The target is an anti-sigma factor antagonist from Planctomycetota.

Target sequence: MQKRRVKMAGLKIRMKKLGDGAVLLVVSGYLDAHTFEEMEKVMERLFDANIYKIIVDMSQLSYISSAGAGVFISKVGQATENGGNIVFLRPSEPVMEVFDLLGLTQIFPIVYSEKEALAQFGLAP

Starting nanobody, numbered sequentially along the chain: EVQLVESGGRLVRTGGSLRLSCAASGFSFNLVNIGWFRQAPGKEREVVAAIRAITGKPTHASFVKGRFTISRDNAKNTVYLQMNSLKPEDTAVYYCAAIARNKGSRGGLYVYWGQGTQVTVSS

Predicted starting complex, target first:
């Protein structure tokens, strides 16, 4: 007997190094009040390693809540103060609704191709 | 120190109307966005409506479109949520919230929350 149907869907984060102090995070599943600490820990590890140029590939992210978005809000100052940024790649329309309501389109570059994302940091495809 | 104070939450009947107010004070740095969130029992907090600070552009979540209207009185530093055609599923604690930068445009972003005001919509 088997059932964990009460538990919310999880979050999966894969990291790919891009060189020049940049990384790509490929995020899938749900980024919400139950999972945001996983993203927070990843961001903190990157900063501890002096990595401040971060592309967040959201093409497989099914859902984001205000708590989830809050991780990026809380971390972007440290990234920019250290010569980096946080760039969102391919958020879905539902995710964009949350970003627009929170005003994040005024704060974060949002792009829809890897070429555009790399260009935010002066990196060639 | 930043303070957000909500008022206006109360019990109303289905189909009724209610206006929430949020008095904002203590902002010494650039406000980015200000608006309303709600949290129903057993659910996580969700954004309802917001106003972009620089442009004044309002945005509304799709689930309240046509029923709720956010507005801002710049002279009073007050944000309002006009809630019409209320339904039992609108029952929640409503929070005023703001996103602002400390120390100019390169400073950190912070989210500031009010204490919340209860809205209850009866059948």

Every structure and outcome here is a computer prediction, and none has been measured.

## Design 1: R106->H

The binder's R106, in CDR3, grazes target T80 and E81. With histidine in its place, the modelled interface deteriorates sharply, and no reliable pose emerges. Such light contacts do not explain so large a loss. The starting design remains the parent, the best variant so far.

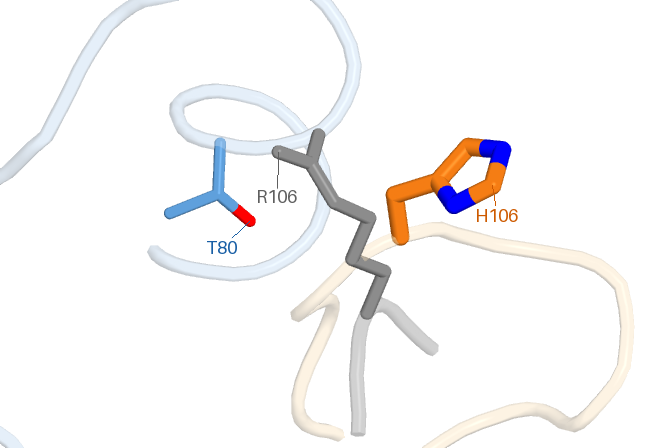
R106->H beside target T80, with the old side chain in gray, the new one in orange and target residues in blue. Each close-up shows one of several predicted models, with close polar atoms joined by dashes; the text counts only contacts that most of the models share.

## Design 2: N33->L

In CDR1, N33 hydrogen-bonds to the backbone of target L101 and L102 and rests against L102 and G103. Leucine is predicted to diminish binding greatly. The complex cannot be placed with confidence, probably because leucine, though similar in size, offers the target backbone no hydrogen bonds.

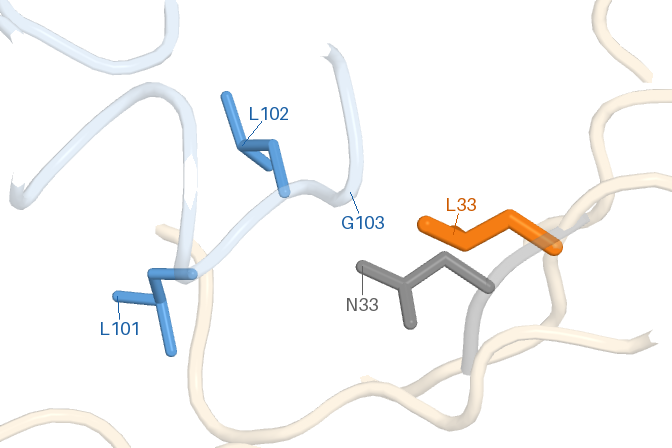
N33->L with target L101, L102 and G103.

## Design 3: T59->L

T59 of CDR2 lightly touches target D100 and L101. The modelled interface improves greatly with leucine, and this design becomes the parent. L59 brushes the same residues, while binder V47 gains contact with target L102. A medium-sized nonpolar side chain may suit the edge of this leucine patch, though the contacts change little for so large a gain.

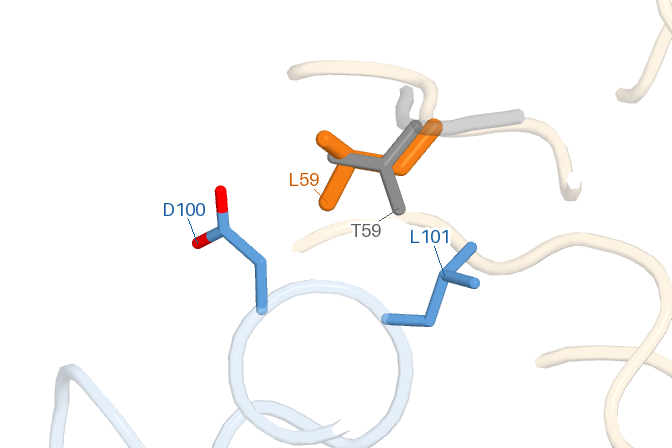
T59->L with target D100 and L101.

## Design 4: L109->M

L109, in CDR3, sits against target I73, V76 and I107. Methionine is predicted to diminish binding severely. It keeps only the I107 contact, which suggests that branched leucine fits this hydrophobic cluster better than a flexible, unbranched chain.

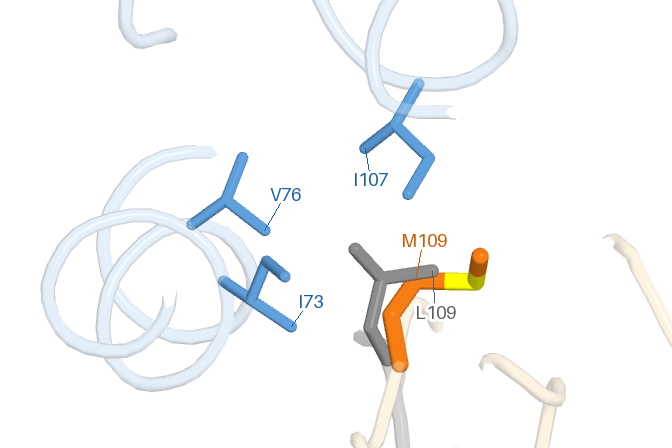
L109->M with target I73, V76 and I107.

## Design 5: I54->S

I54 of CDR2 has no lasting contact with the target. Serine is predicted to boost binding and is carried forward. S54 just reaches target Q106, and binder V32 gains contact with target G103. Binder N33 trades its bond to the target's L102 backbone for bonds to Q106 and the D100 backbone, while binder R52 loses its bond to target T105. The smaller, polar residue may let neighbouring loops settle differently.

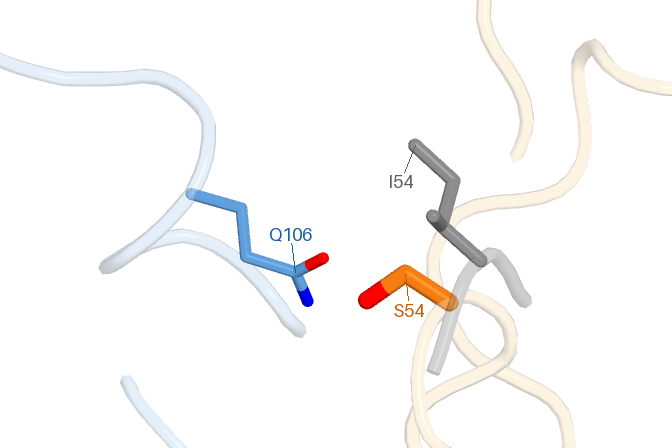
I54->S beside target Q106.

## Design 6: S28->T

S28 lies in CDR1 without a regular partner on the target. The modelled interface is essentially unchanged by threonine, and the parent stays. T28 finds no partner either, so its extra methyl group probably matters little.

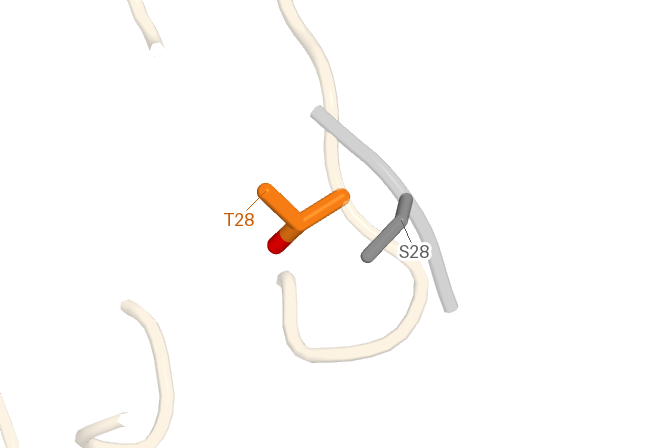
S28->T, with no target residue near enough to draw.

## Design 7: A50->F

The methyl group of A50, in CDR2, meets target L101. With phenylalanine, the modelled interface deteriorates drastically. No dependable pose results, probably because the ring needs far more room than L101 leaves.

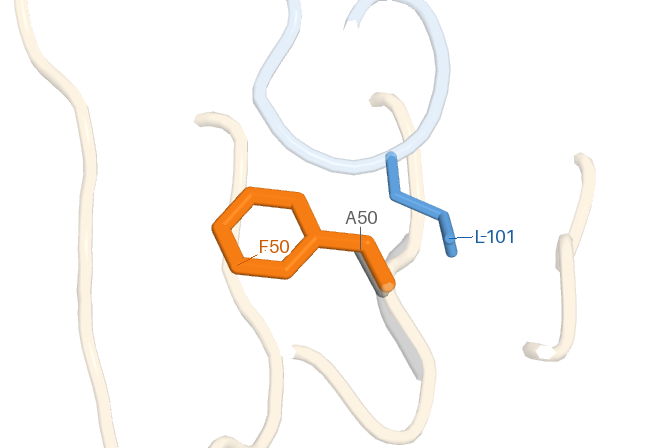
A50->F overlaid on the parent's pose, with target L101.

## Design 8: L59->W

In the current parent, L59 of CDR2 lies against target D100 and L101. Tryptophan is predicted to diminish binding greatly, leaving the pose uncertain. Taken with the threonine variant, this suggests a site that rewards nonpolar surface only up to a certain size.

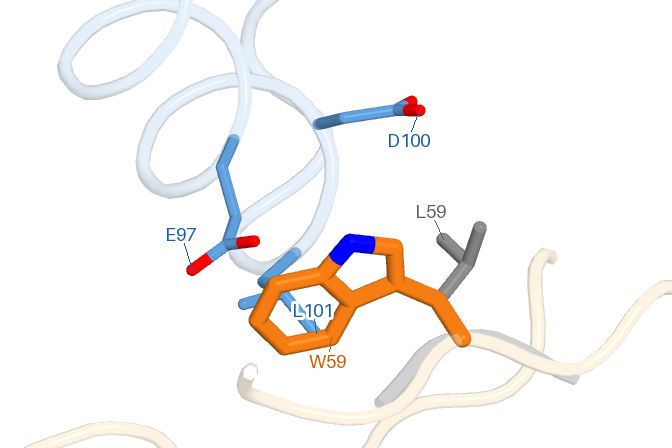
L59->W overlaid on the parent's pose, with target E97, D100 and L101.

## Design 9: N33->D

Binder N33 now hydrogen-bonds to target Q106 and to the backbone of D100 and L101. The modelled interface deteriorates steeply with aspartate, and no convincing pose remains. Aspartate has nearly the shape of asparagine but cannot donate hydrogen bonds from its side chain. Its charge is also likely to be unwelcome near backbone carbonyls and target D100.

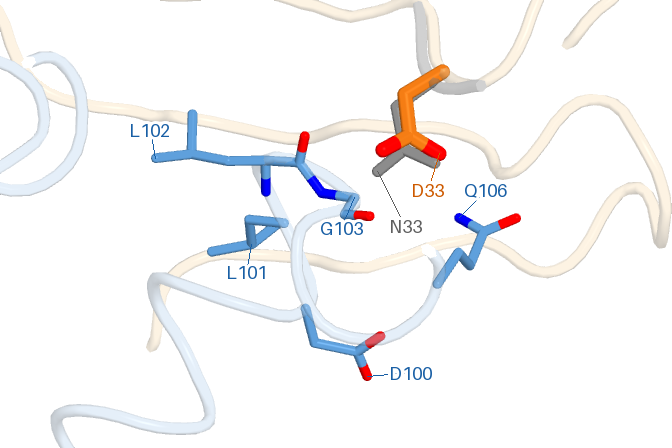
N33->D overlaid on the parent's pose, with target D100 to G103 and Q106.

## Design 10: L109->W

This mutation puts a large aromatic ring where CDR3's L109 meets target I73, V76 and I107. It is predicted to diminish binding strongly. W109 retains V76 and I107 but loses I73. Since methionine also loses I73, shape appears to matter here more than hydrophobic bulk.

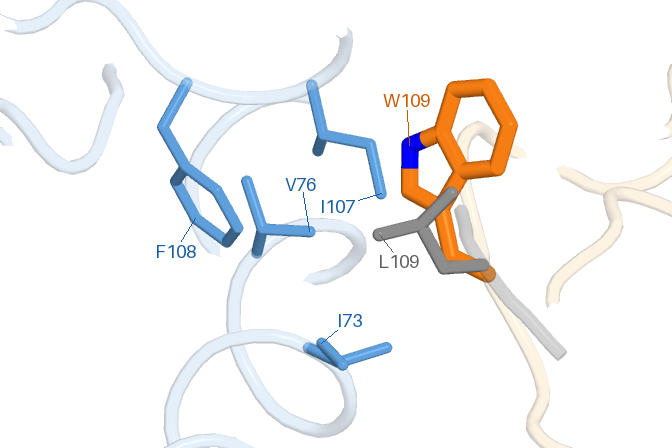
L109->W with target I73, V76, I107 and F108.

## Design 11: V111->L

V111 of CDR3 makes glancing contact with target I73. On lengthening it to leucine, the modelled interface deteriorates. L111 holds no stable contact, a backbone hydrogen bond to target S66 passes from binder V47 to R45, and binder A50 loses target L101. The larger side chain may shift how the whole binder sits.

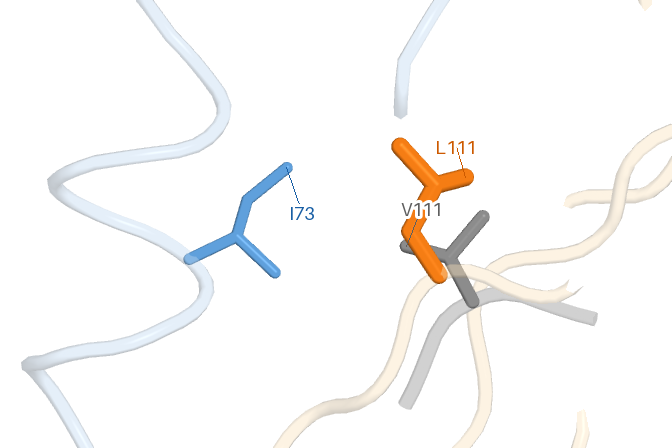
V111->L beside target I73.

## Design 12: S105->K

S105, in CDR3, is just within reach of target E81. Lysine leaves predicted binding about the same and is not kept. Despite the opposite charges, K105 forms no persistent contact, perhaps because its flexible chain stays in solvent.

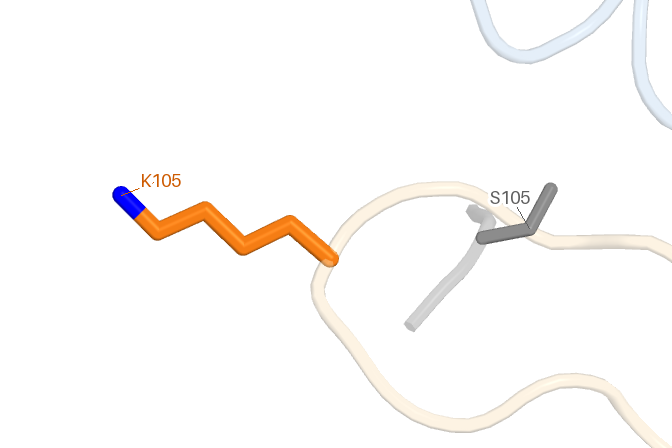
S105->K, with the parent laid onto the new pose and no target residue near enough to draw.

## Design 13: V32->S

V32 of CDR1 nestles against target G103, Q106 and I107. The modelled interface deteriorates heavily with serine. S32 only skims G103 and Q106 and loses I107, while binder V47 gives up its backbone bond to target S66. Serine seems too small and polar to replace valine's packing.

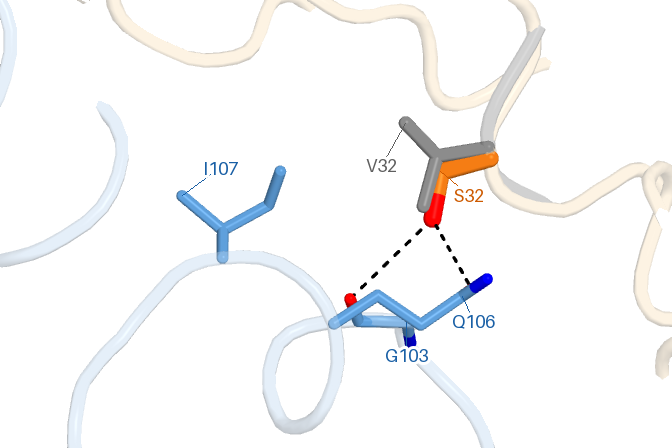
V32->S with target G103, Q106 and I107.

## Design 14: R52->P

In CDR2, R52 forms a salt bridge with target D100 and leans on Q106. Proline is predicted to diminish binding sharply. P52 keeps neither contact, binder V32 and N33 both lose target G103, and N33 swaps its bond to the D100 backbone for one to L102. The missing salt bridge is a likely cause, and proline may also distort the loop.

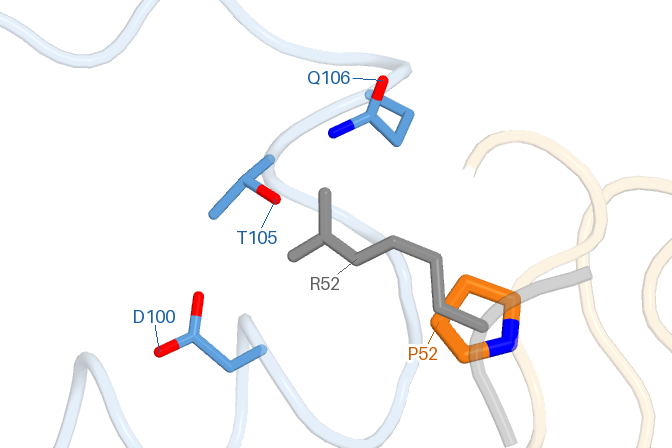
R52->P with target D100, T105 and Q106.

## Design 15: K103->P

K103 sits in CDR3 and makes no sustained contact with the target. With proline the modelled interface improves, making this design the new parent. P103 has no regular partner either, so its contacts do not explain the gain. Proline may stiffen the loop in a useful conformation.

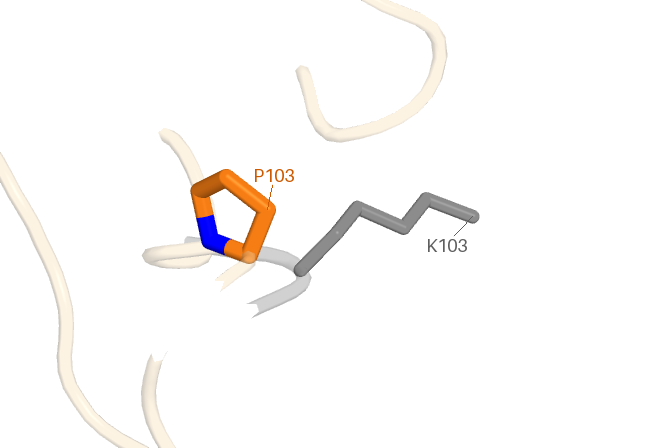
K103->P, with no target residue near enough to draw.

## Design 16: R101->F

R101 of CDR3 hydrogen-bonds to the backbone of target Q106 and rests on I107. Phenylalanine is predicted to diminish binding. The ring keeps the I107 contact but cannot make the hydrogen bond. Bonds from binder S105 to target E81 and from the binder's R106 backbone to target T80 also vanish, suggesting that arginine helps position the loop.

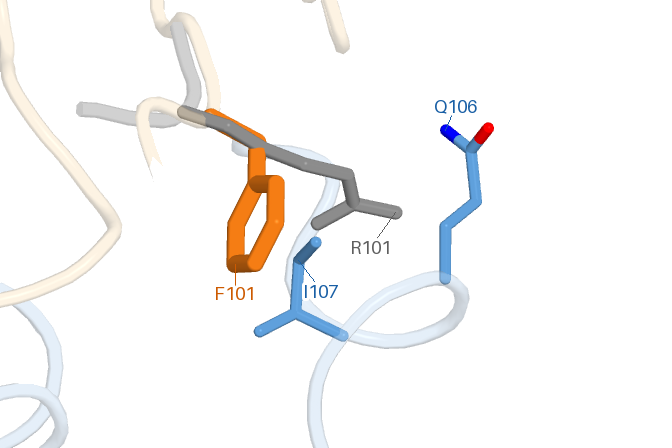
R101->F with target Q106 and I107.

## Design 17: N33->L

In this parent, N33 of CDR1 bonds to target Q106 and the D100 and L101 backbone, and contacts L102 and G103. As in design 2, the modelled interface deteriorates severely and has no reliable pose. The intervening mutations apparently do not relieve the need for the amide.

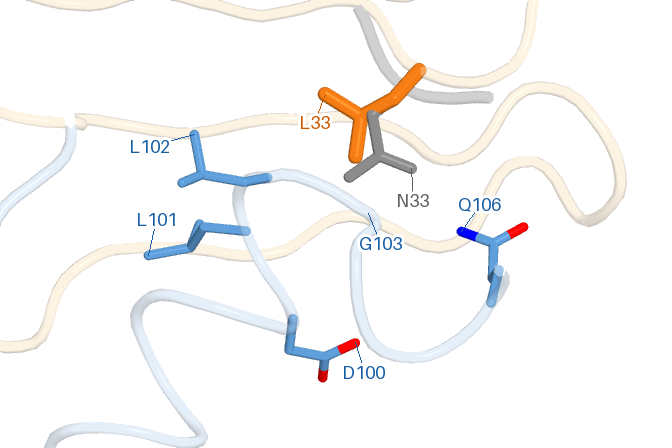
N33->L overlaid on the parent's pose, with target D100 to G103 and Q106.

## Design 18: G107->Y

G107, in CDR3, passes lightly over target V76, G77 and T80. Tyrosine is predicted to diminish binding. Y107 presses on T80, but binder S105 and R106 lose their hydrogen bonds to target E81 and T80, and binder L109 loses target V76. The ring probably props the loop away from the helix.

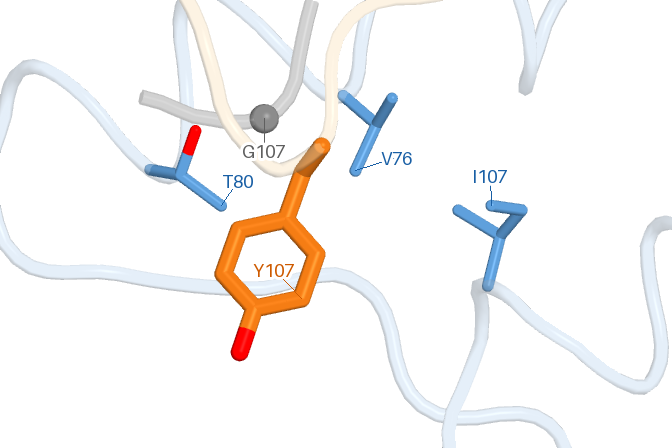
G107->Y with target V76, T80 and I107.

## What the target wants

The best design overall is design 15, which carries I54->S + T59->L + K103->P. Its interface is modelled with confidence, and it is predicted to bind far better than the start.

Final sequence: EVQLVESGGRLVRTGGSLRLSCAASGFSFNLVNIGWFRQAPGKEREVVAAIRASTGKPLHASFVKGRFTISRDNAKNTVYLQMNSLKPEDTAVYYCAAIARNPGSRGGLYVYWGQGTQVTVSS

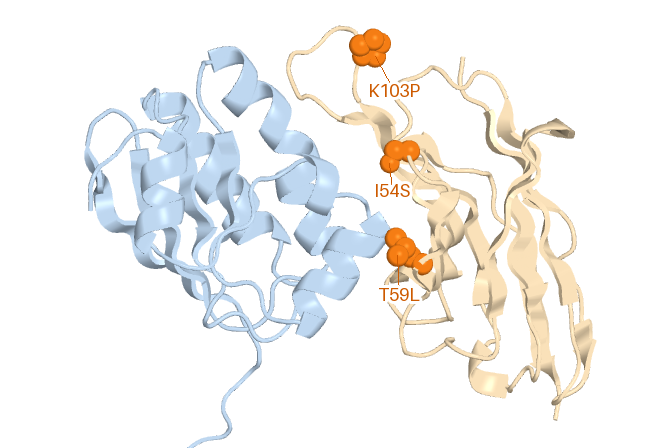
The final complex, with the target in pale blue, the binder in pale orange and side chains that differ from the start as orange spheres.

The predictions favor closely fitted nonpolar side chains on two target patches. Target L101 and L102 are covered by binder F37, V47, A50, L59 and I99, with small alanine preferred at 50 and leucine at 59. Target I73, V76 and I107 take the binder's leucine at 109, while its valine at 32 also meets I107.

Around these patches, the predictions favor specific polar partners: asparagine at binder position 33 for the target backbone and Q106, arginine at 52 for target D100, and arginine at 101 for the target's Q106 backbone. At the binder's margins, they prefer serine at 54, proline at 103, arginine at 106, glycine at 107 and valine at 111. They weigh against large aromatic rings at binder positions 50, 59, 107 and 109, and against removing the hydrogen-bond donors at 33, 52 and 101.